Side-chain changes in a minibinder against a Bacillales MpsC domain protein

The target is the Na+-translocating membrane potential-generating system MpsC domain-containing protein from Bacillales, or possibly one domain of it: MNTIDTHTKEQQFSNLVRSYRKEYVGKGPNSIRVSFKDNWAIAHMTGVLSKVESFYLNDKRNESMLHYTRTEKIKQMYKEIDVNEMESLVGAKFVKLFTDIDLNDDEVISIFVFDKSIE

The starting design is a 90-residue minibinder: SELEEEVEEVIEELESPEDKELKKIYELAKKPKFTKDELLEIIEMYFELLFNNIRYRGDKKGRRYMKVLLRLLEKQVEKVEKAEAEEAAQ

This is the structural model for those sequences.
Amino acid sequence: MNTIDTHTKEQQFSNLVRSYRKEYVGKGPNSIRVSFKDNWAIAHMTGVLSKVESFYLNDKRNESMLHYTRTEKIKQMYKEIDVNEMESLVGAKFVKLFTDIDLNDDEVISIFVFDKSIE
Amino acid sequence: SELEEEVEEVIEELESPEDKELKKIYELAKKPKFTKDELLEIIEMYFELLFNNIRYRGDKKGRRYMKVLLRLLEKQVEKVEKAEAEEAAQ
Repeated sequence: MNTIDTHTKEQQFSNLVRSYRKEYVGKGPNSIRVSFKDNWAIAHMTGVLSKVESFYLNDKRNESMLHYTRTEKIKQMYKEIDVNEMESLVGAKFVKLFTDIDLNDDEVISIFVFDKSIE
Repeated sequence: SELEEEVEEVIEELESPEDKELKKIYELAKKPKFTKDELLEIIEMYFELLFNNIRYRGDKKGRRYMKVLLRLLEKQVEKVEKAEAEEAAQ
């Protein structure tokens, strides 16, 4: 018996990601859309940069640092925080994150990888 | 203002030796004016503290301190950008 359909789980997953980013980074995305495929939760986000980060990018010398912060440090963040709520929602164990940001378009693609199908 | 009150409340709570660097960043960030370069240096200190210290990411109280600091920095960014836009229009 599946008590929650996939579309509802995708919306709840997007709410968790928004909450995690707001709590641990300080700002959630302006928009987020999550799609489940097999063992992947694919999050497409826009408007992830704060005004402080946009100001920081006005100096092009800061692009590499911010890109690193929004890729490698985000991956590290998800290894360090408590993701039990995310795992309970999808019924699978979180394995790793792939993520990249386009600083010019203020756009992120993240793939949350789980240890079994979450569809 | 409500933000100024929250900032002072946080500064009063930052009494322990382990919060010394965060308190320093707060004191710097509340100054009345900045050049662009001065504010960029404070923003860099904020990012380094946020991402290198589990205390300010994992602990609920520490996360609140970082969120209040972010709002203060946003206000200071707005002031610097407005001043630059006004200067450019002359």

The site is mostly helical. It includes a largely hydrophobic patch at target V52, F55 and Y56, a stretch from target M65 to E80, and a segment from target E23 to G26. The binder meets these with helices 3, 4 and 5. Target residues are always labelled as such, and all others belong to the binder.

Every structure and outcome here comes from computation, and no affinity is measured. Each design is made from the incumbent, the best design so far, and compared with it.

1. In the starting design, I43 rests against target V52, F55 and Y56, while E81 touches target F55. How does I43->H/E81->D fare? Result: It underperforms in silico by a wide margin and is set aside. No reliable bound arrangement is predicted. A polar histidine may suit the hydrophobic patch poorly, but its effect cannot be separated from that of shortening E81.

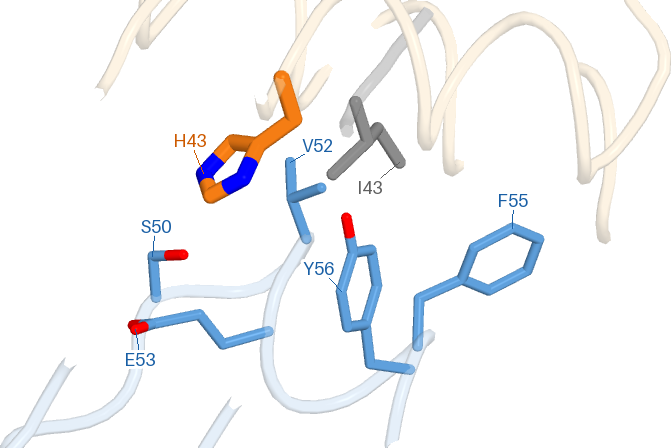
I43->H is shown with the old side chain in gray, the new one in orange, and target V52, F55 and Y56 in blue. In every panel, a dashed line is a polar contact in that particular model; a bond that most other predictions lack is treated as absent in the text.

2. L40 lies against target F55 and Y56, and V77 against target V52 and F55. What follows from L40->M/V77->W? Result: The pair greatly underperforms in silico, and the start remains the incumbent. The binder's placement becomes uncertain. Tryptophan may be too large for the space valine fills, although the flexible methionine could also contribute.

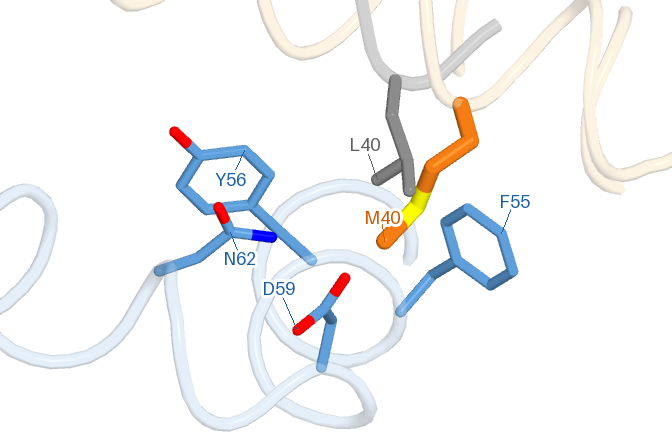
L40->M is shown with target F55, Y56, D59 and N62.

3. The ring of F51, in helix 3, contacts target T69 and K73. What does F51->A do? Result: The design performs about the same in silico and is not kept. A51 still touches target K73 and makes a backbone hydrogen bond to it. The ring apparently adds little in this setting.

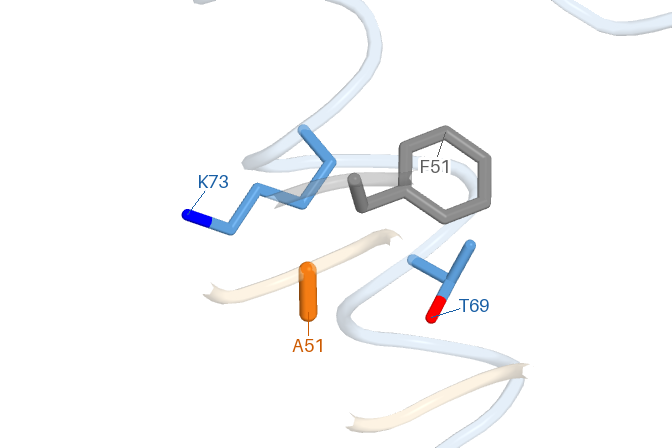
F51->A is shown with target T69 and K73.

4. Neighbouring N52 only grazes target K73. Does N52->Q, which lengthens the amide side chain, matter? Result: It roughly matches the incumbent in silico, so N52 stays. Q52 finds no lasting partner, and I54 loses its contact with target E80. Position 52 seems to contribute little at this stage.

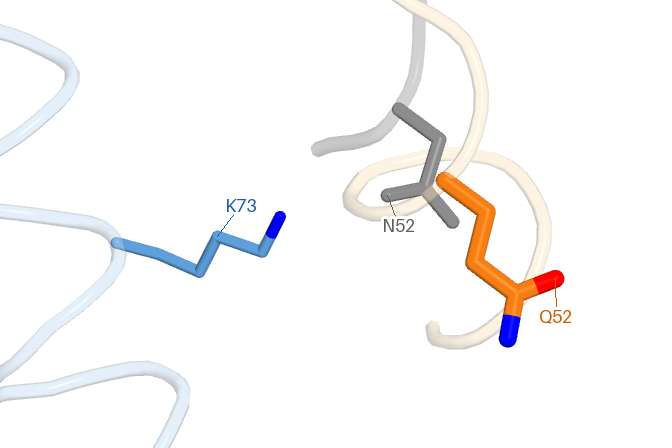
N52->Q is shown beside target K73.

5. F47, in helix 3, sits against target E53 and Y56. What happens with F47->R? Result: This change underperforms severely in silico and is dropped. There is no dependable model of the complex from which to read contacts. Although arginine could in principle pair with target E53, the likely problem is placing a charge where nonpolar packing is preferred.

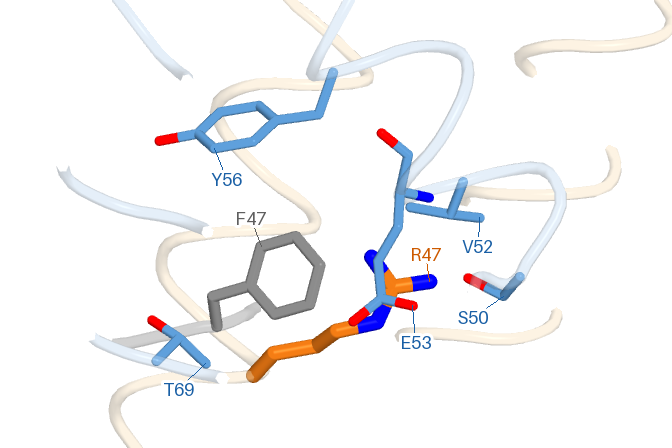
F47->R is laid onto the earlier design's pose, with target V52, E53, Y56 and T69.

6. E74, in helix 5, lies against target V52. How does E74->W compare? Result: Tryptophan underperforms heavily in silico, and E74 stays. The binder cannot be placed with confidence. A hydrophobic neighbour does not guarantee room for a large ring, and crowding is a plausible cause.

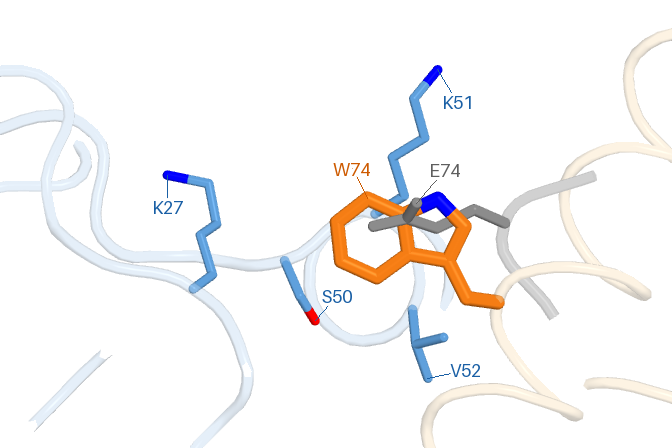
E74->W is shown with target K27, S50, K51 and V52.

7. E74 touches target V52, whereas K82, further along helix 5, has no regular target partner. What comes of E74->D/K82->E? Result: The design underperforms in silico and is not carried forward. D74 hydrogen-bonds to the backbone of target V52 in place of the earlier packing, and E82 remains unengaged. The lost packing may matter, but so may the charge reversal at position 82.

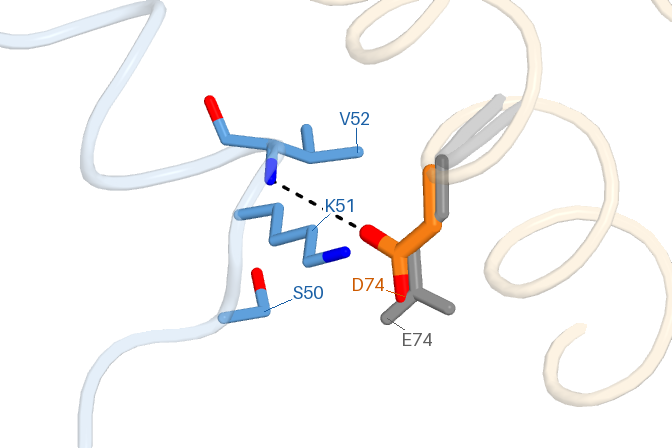
E74->D is shown with target S50, K51 and V52.

8. E44, in helix 3, makes only glancing contact with target Y56. What is the effect of E44->D? Result: It outperforms the start in silico and becomes the incumbent. D44 both hydrogen-bonds to target Y56 and packs against it. Elsewhere, K36 reaches target N58, E48 reaches target M65, and F51 reaches target Y68. The shorter side chain probably holds its carboxylate in a better position for the tyrosine hydroxyl.

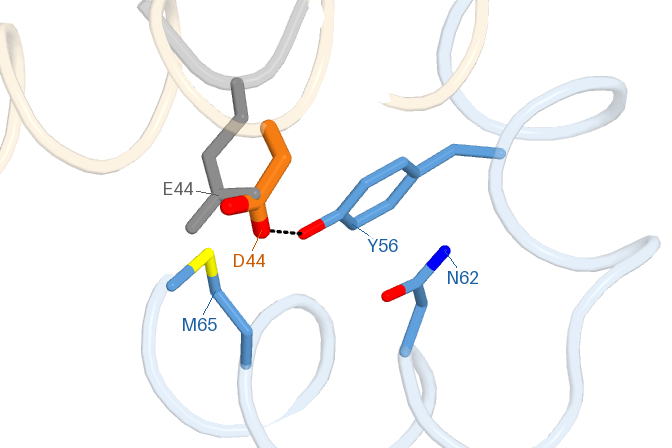
E44->D is shown with target Y56, N62 and M65.

9. With D44 in place, L39 in helix 3 leans on target F55. How does L39->W do? Result: It underperforms in silico, so leucine stays. W39 still touches target F55, but K36 and L40 no longer do. New contacts, including a salt bridge from K36 to target D59, apparently fail to compensate. The large ring may push its neighbours off the patch.

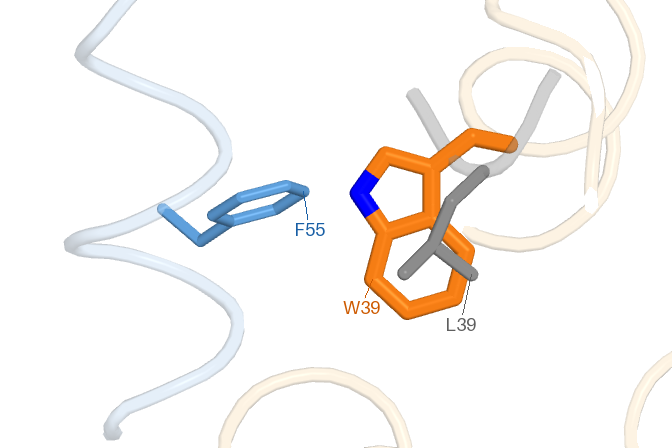
L39->W is shown beside target F55.

10. What about L39->Y, which replaces the same leucine against target F55 with a smaller aromatic than tryptophan? Result: Tyrosine also underperforms in silico and is discarded. Y39 contacts target F55, but I43 loses that contact, and K36 and E48 part from target N58 and M65, respectively. Both aromatics seem to disturb the seating of helix 3.

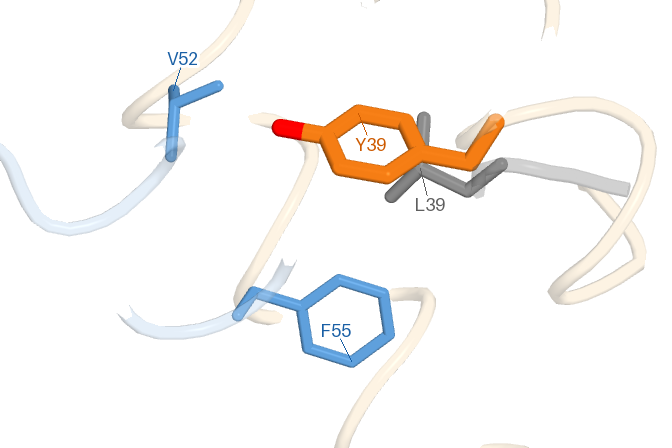
L39->Y is shown with target V52 and F55.

11. In the incumbent, F47 contacts target E53, Y56, M65, L66 and T69. What does F47->I bring? Result: The design outperforms in silico by a large margin and takes over as incumbent. I47 touches only target Y56 and M65, but Y46 now meets target V52, F51 shifts from target Y68 to target V25, and N52 hydrogen-bonds to target K73. R57 also no longer sits near the like charge of target K73. A smaller side chain that stays hydrophobic may let the surrounding interface settle better.

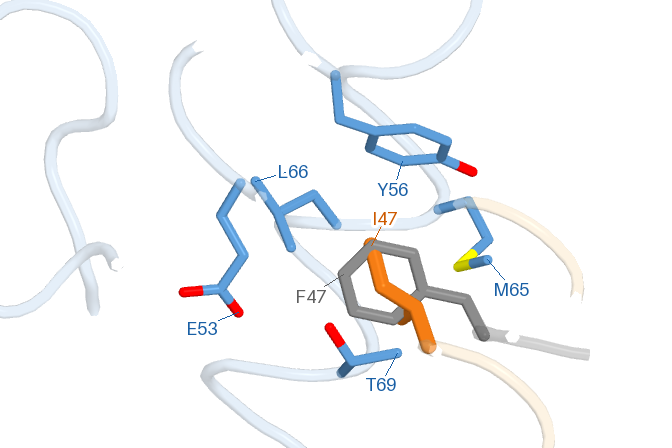
F47->I is shown with target E53, Y56, M65, L66 and T69.

12. F51 now rests on target V25, T69 and K73. How does F51->A fare alongside D44 and I47? Result: This time it strongly underperforms in silico, and the incumbent stands. A51 makes only a backbone hydrogen bond to target K73, and N52 loses its own bond to that lysine. The same change is neutral in design 3, which suggests that the adjusted interface depends more on the ring.

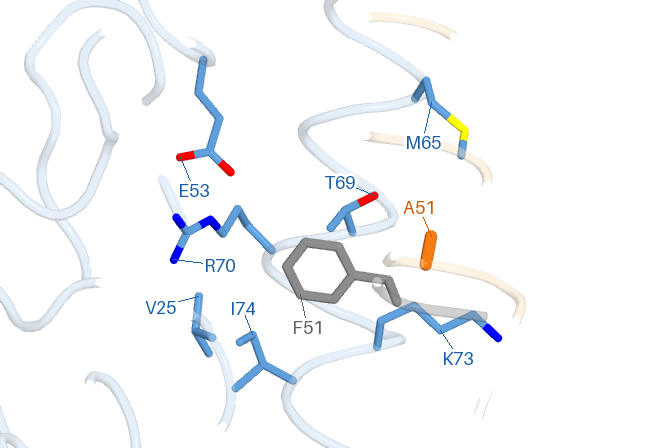
F51->A is shown with target V25, T69, K73 and nearby residues.

13. In helix 5, R63 contacts target E23 and Y24, forming a salt bridge with the former, while L73 just brushes target V52. What happens with R63->V/L73->I? Result: The pair underperforms in silico and is not adopted. V63 touches target E23 and I73 packs against target V52, but R63's salt bridge is gone, as is the one from K67 to target E23. V77 also leaves target V52. Lost charge pairing is a plausible cause, though neither change is tested alone.

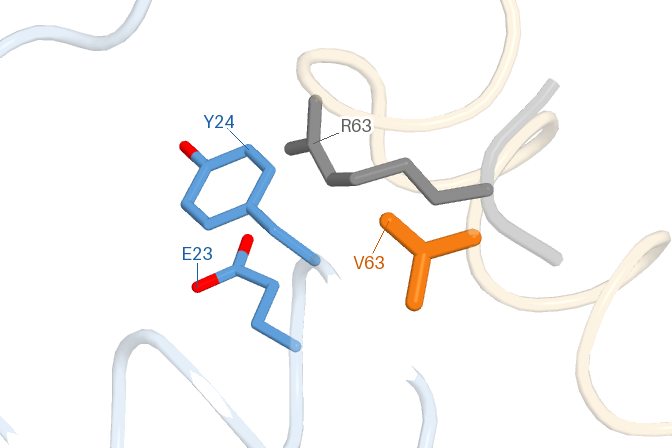
R63->V is shown with target E23 and Y24.

14. L73 has only that faint contact with target V52. What does L73->M do? Result: Methionine underperforms in silico, leaving L73 in place. M73 packs against target V52, while Y46 loses its contact there. The two side chains may compete for the same small surface.

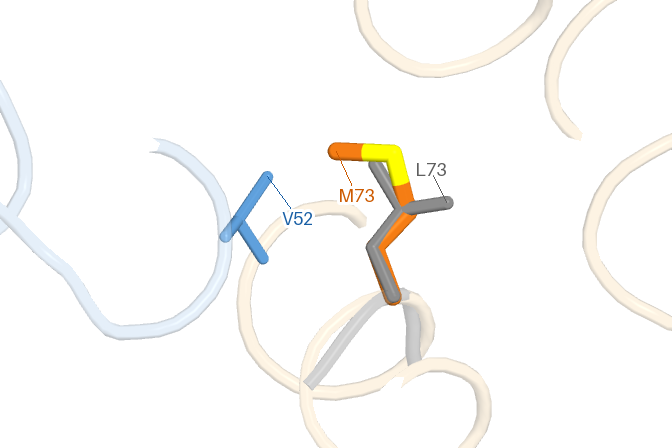
L73->M is shown beside target V52.

15. Y46 meets target V52 from helix 3. How does Y46->R compare? Result: It underperforms the incumbent in silico and is dropped. R46 has no stable partner, and E48, F51 and N52 lose their contacts with target M65, V25 and K73, respectively. A flexible, charged side chain probably supports this part of the helix less well than an aromatic ring.

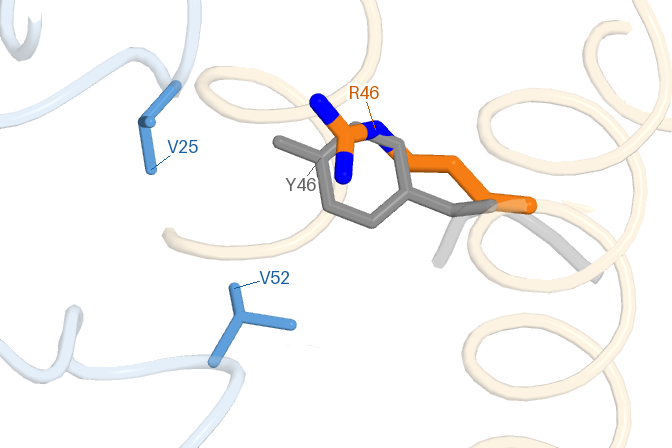
Y46->R is shown with target V25 and V52.

16. E48 touches target M65, and F51 touches target V25, T69 and K73. What follows from E48->K/F51->E? Result: In silico the design underperforms sharply, and neither change is kept. K48 still contacts target M65. E51 keeps target T69 and K73, with a backbone hydrogen bond to the latter, but misses target V25, and Y46 leaves target V52. Losing the ring is a likely cost, as in design 12, although the charge reversal at position 48 may add to it.

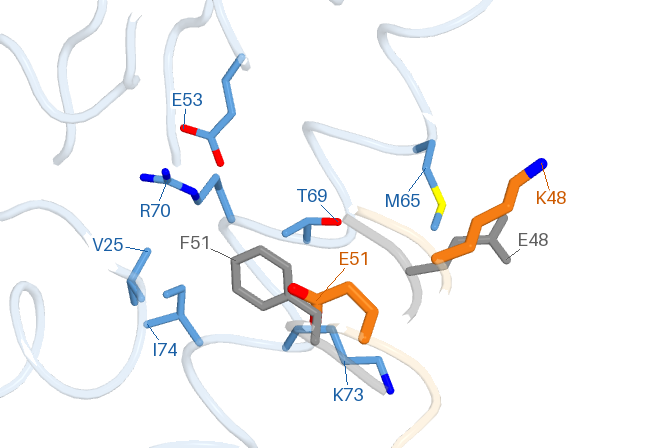
E48->K/F51->E is shown with target V25, M65, T69, K73 and nearby residues.

17. F51 lies against target V25, T69 and K73, while G58, in helix 4, makes no consistent target contact. How does F51->A/G58->I fare? Result: It outperforms in silico and becomes the incumbent. I58 packs against target M77 and E80, I54 gains target Q76, and A51 makes a backbone hydrogen bond to target K73. The gain comes despite lost contacts at Y46 and N52 and a lost salt bridge from R57 to target E80. Because F51->A alone does far worse on the same parent in design 12, the credit goes to G58->I, which probably supplies a new hydrophobic anchor and may also steady the helix.

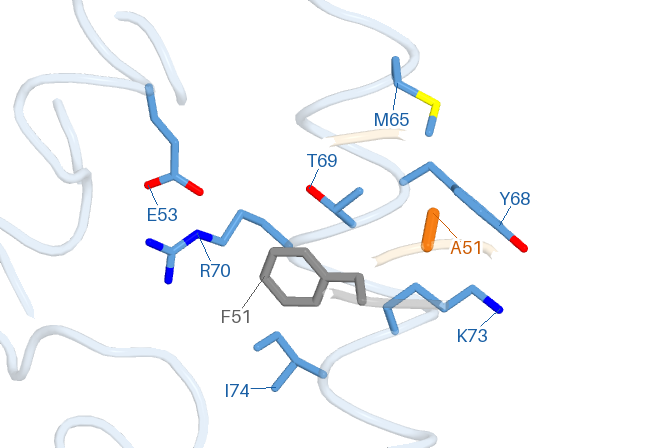
F51->A is shown with target M65, Y68, T69, K73 and nearby residues.

18. V77, in helix 5, nestles among target K51, V52 and F55. What is the effect of V77->N? Result: Asparagine underperforms in silico, so valine stays. N77 touches only target F55, and E78 loses both its packing and its salt bridge with target K51. A polar amide of similar size seems a poor substitute on this nonpolar surface.

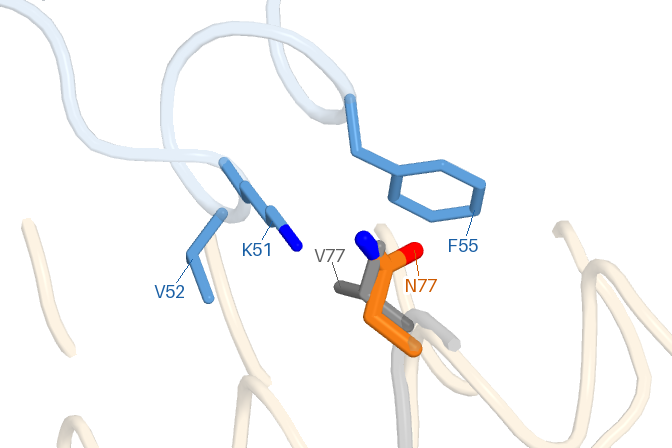
V77->N is shown with target K51, V52 and F55.

19. A51 makes a backbone hydrogen bond to target K73. R57, in helix 4, contacts target Y24 and M77 and hydrogen-bonds to the backbone of that tyrosine. What does A51->Y/R57->A do? Result: The pair underperforms in silico, and the incumbent holds. Y51 keeps the backbone bond and adds target M65 and Y68, but A57 scarcely reaches target Y24, and I54 leaves target E80. Losing the arginine may outweigh the new packing, or the tyrosine may itself fit poorly.

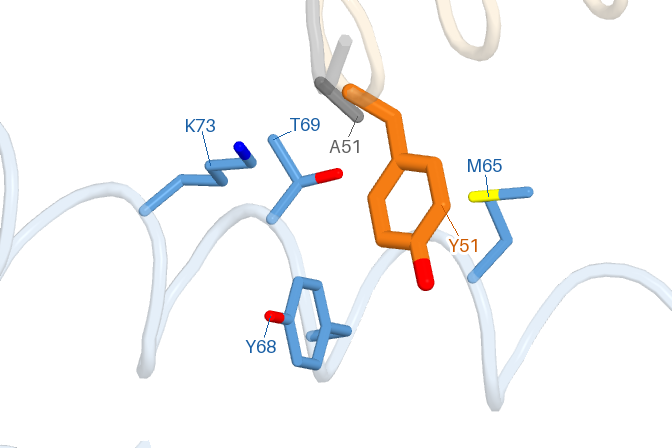
A51->Y is shown with target M65, Y68, T69 and K73.

The best overall is design 17, which carries E44->D/F47->I/F51->A/G58->I. It far outperforms the start in silico, and its interface is predicted with confidence. Its sequence is: SELEEEVEEVIEELESPEDKELKKIYELAKKPKFTKDELLEIIDMYIELLANNIRYRIDKKGRRYMKVLLRLLEKQVEKVEKAEAEEAAQ

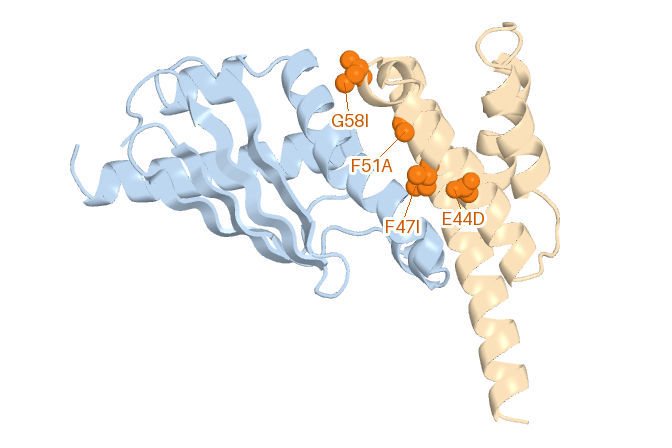
The whole final complex is shown with the target in pale blue, the binder in pale orange, and side chains that differ from the start as orange spheres.

The predictions favor a binder that covers target V52, F55 and Y56 with moderately sized aliphatic side chains: L39, L40, I43 and I47 from helix 3, and L70, L73 and V77 from helix 5. At position 47 they prefer isoleucine to phenylalanine, even though it touches less of the target. Beside this patch they favor a short acid, D44, for hydrogen bonding to target Y56, and tyrosine over arginine at position 46.

Toward target K73, M77 and E80, the predictions favor a further hydrophobic anchor once D44 and I47 are present. F51 can serve, and I58 with A51 serves better. The best model also pairs R63 with target E23, E78 with target K51, and R57 with the backbone of target Y24, although none of these is tested in isolation.

The predictions argue against aromatic bulk at positions 39 and 74, arginine at 47, a polar amide at 77 and methionine at 73. With D44 and I47 in place, they also argue against removing the ring at position 51 without supplying packing elsewhere.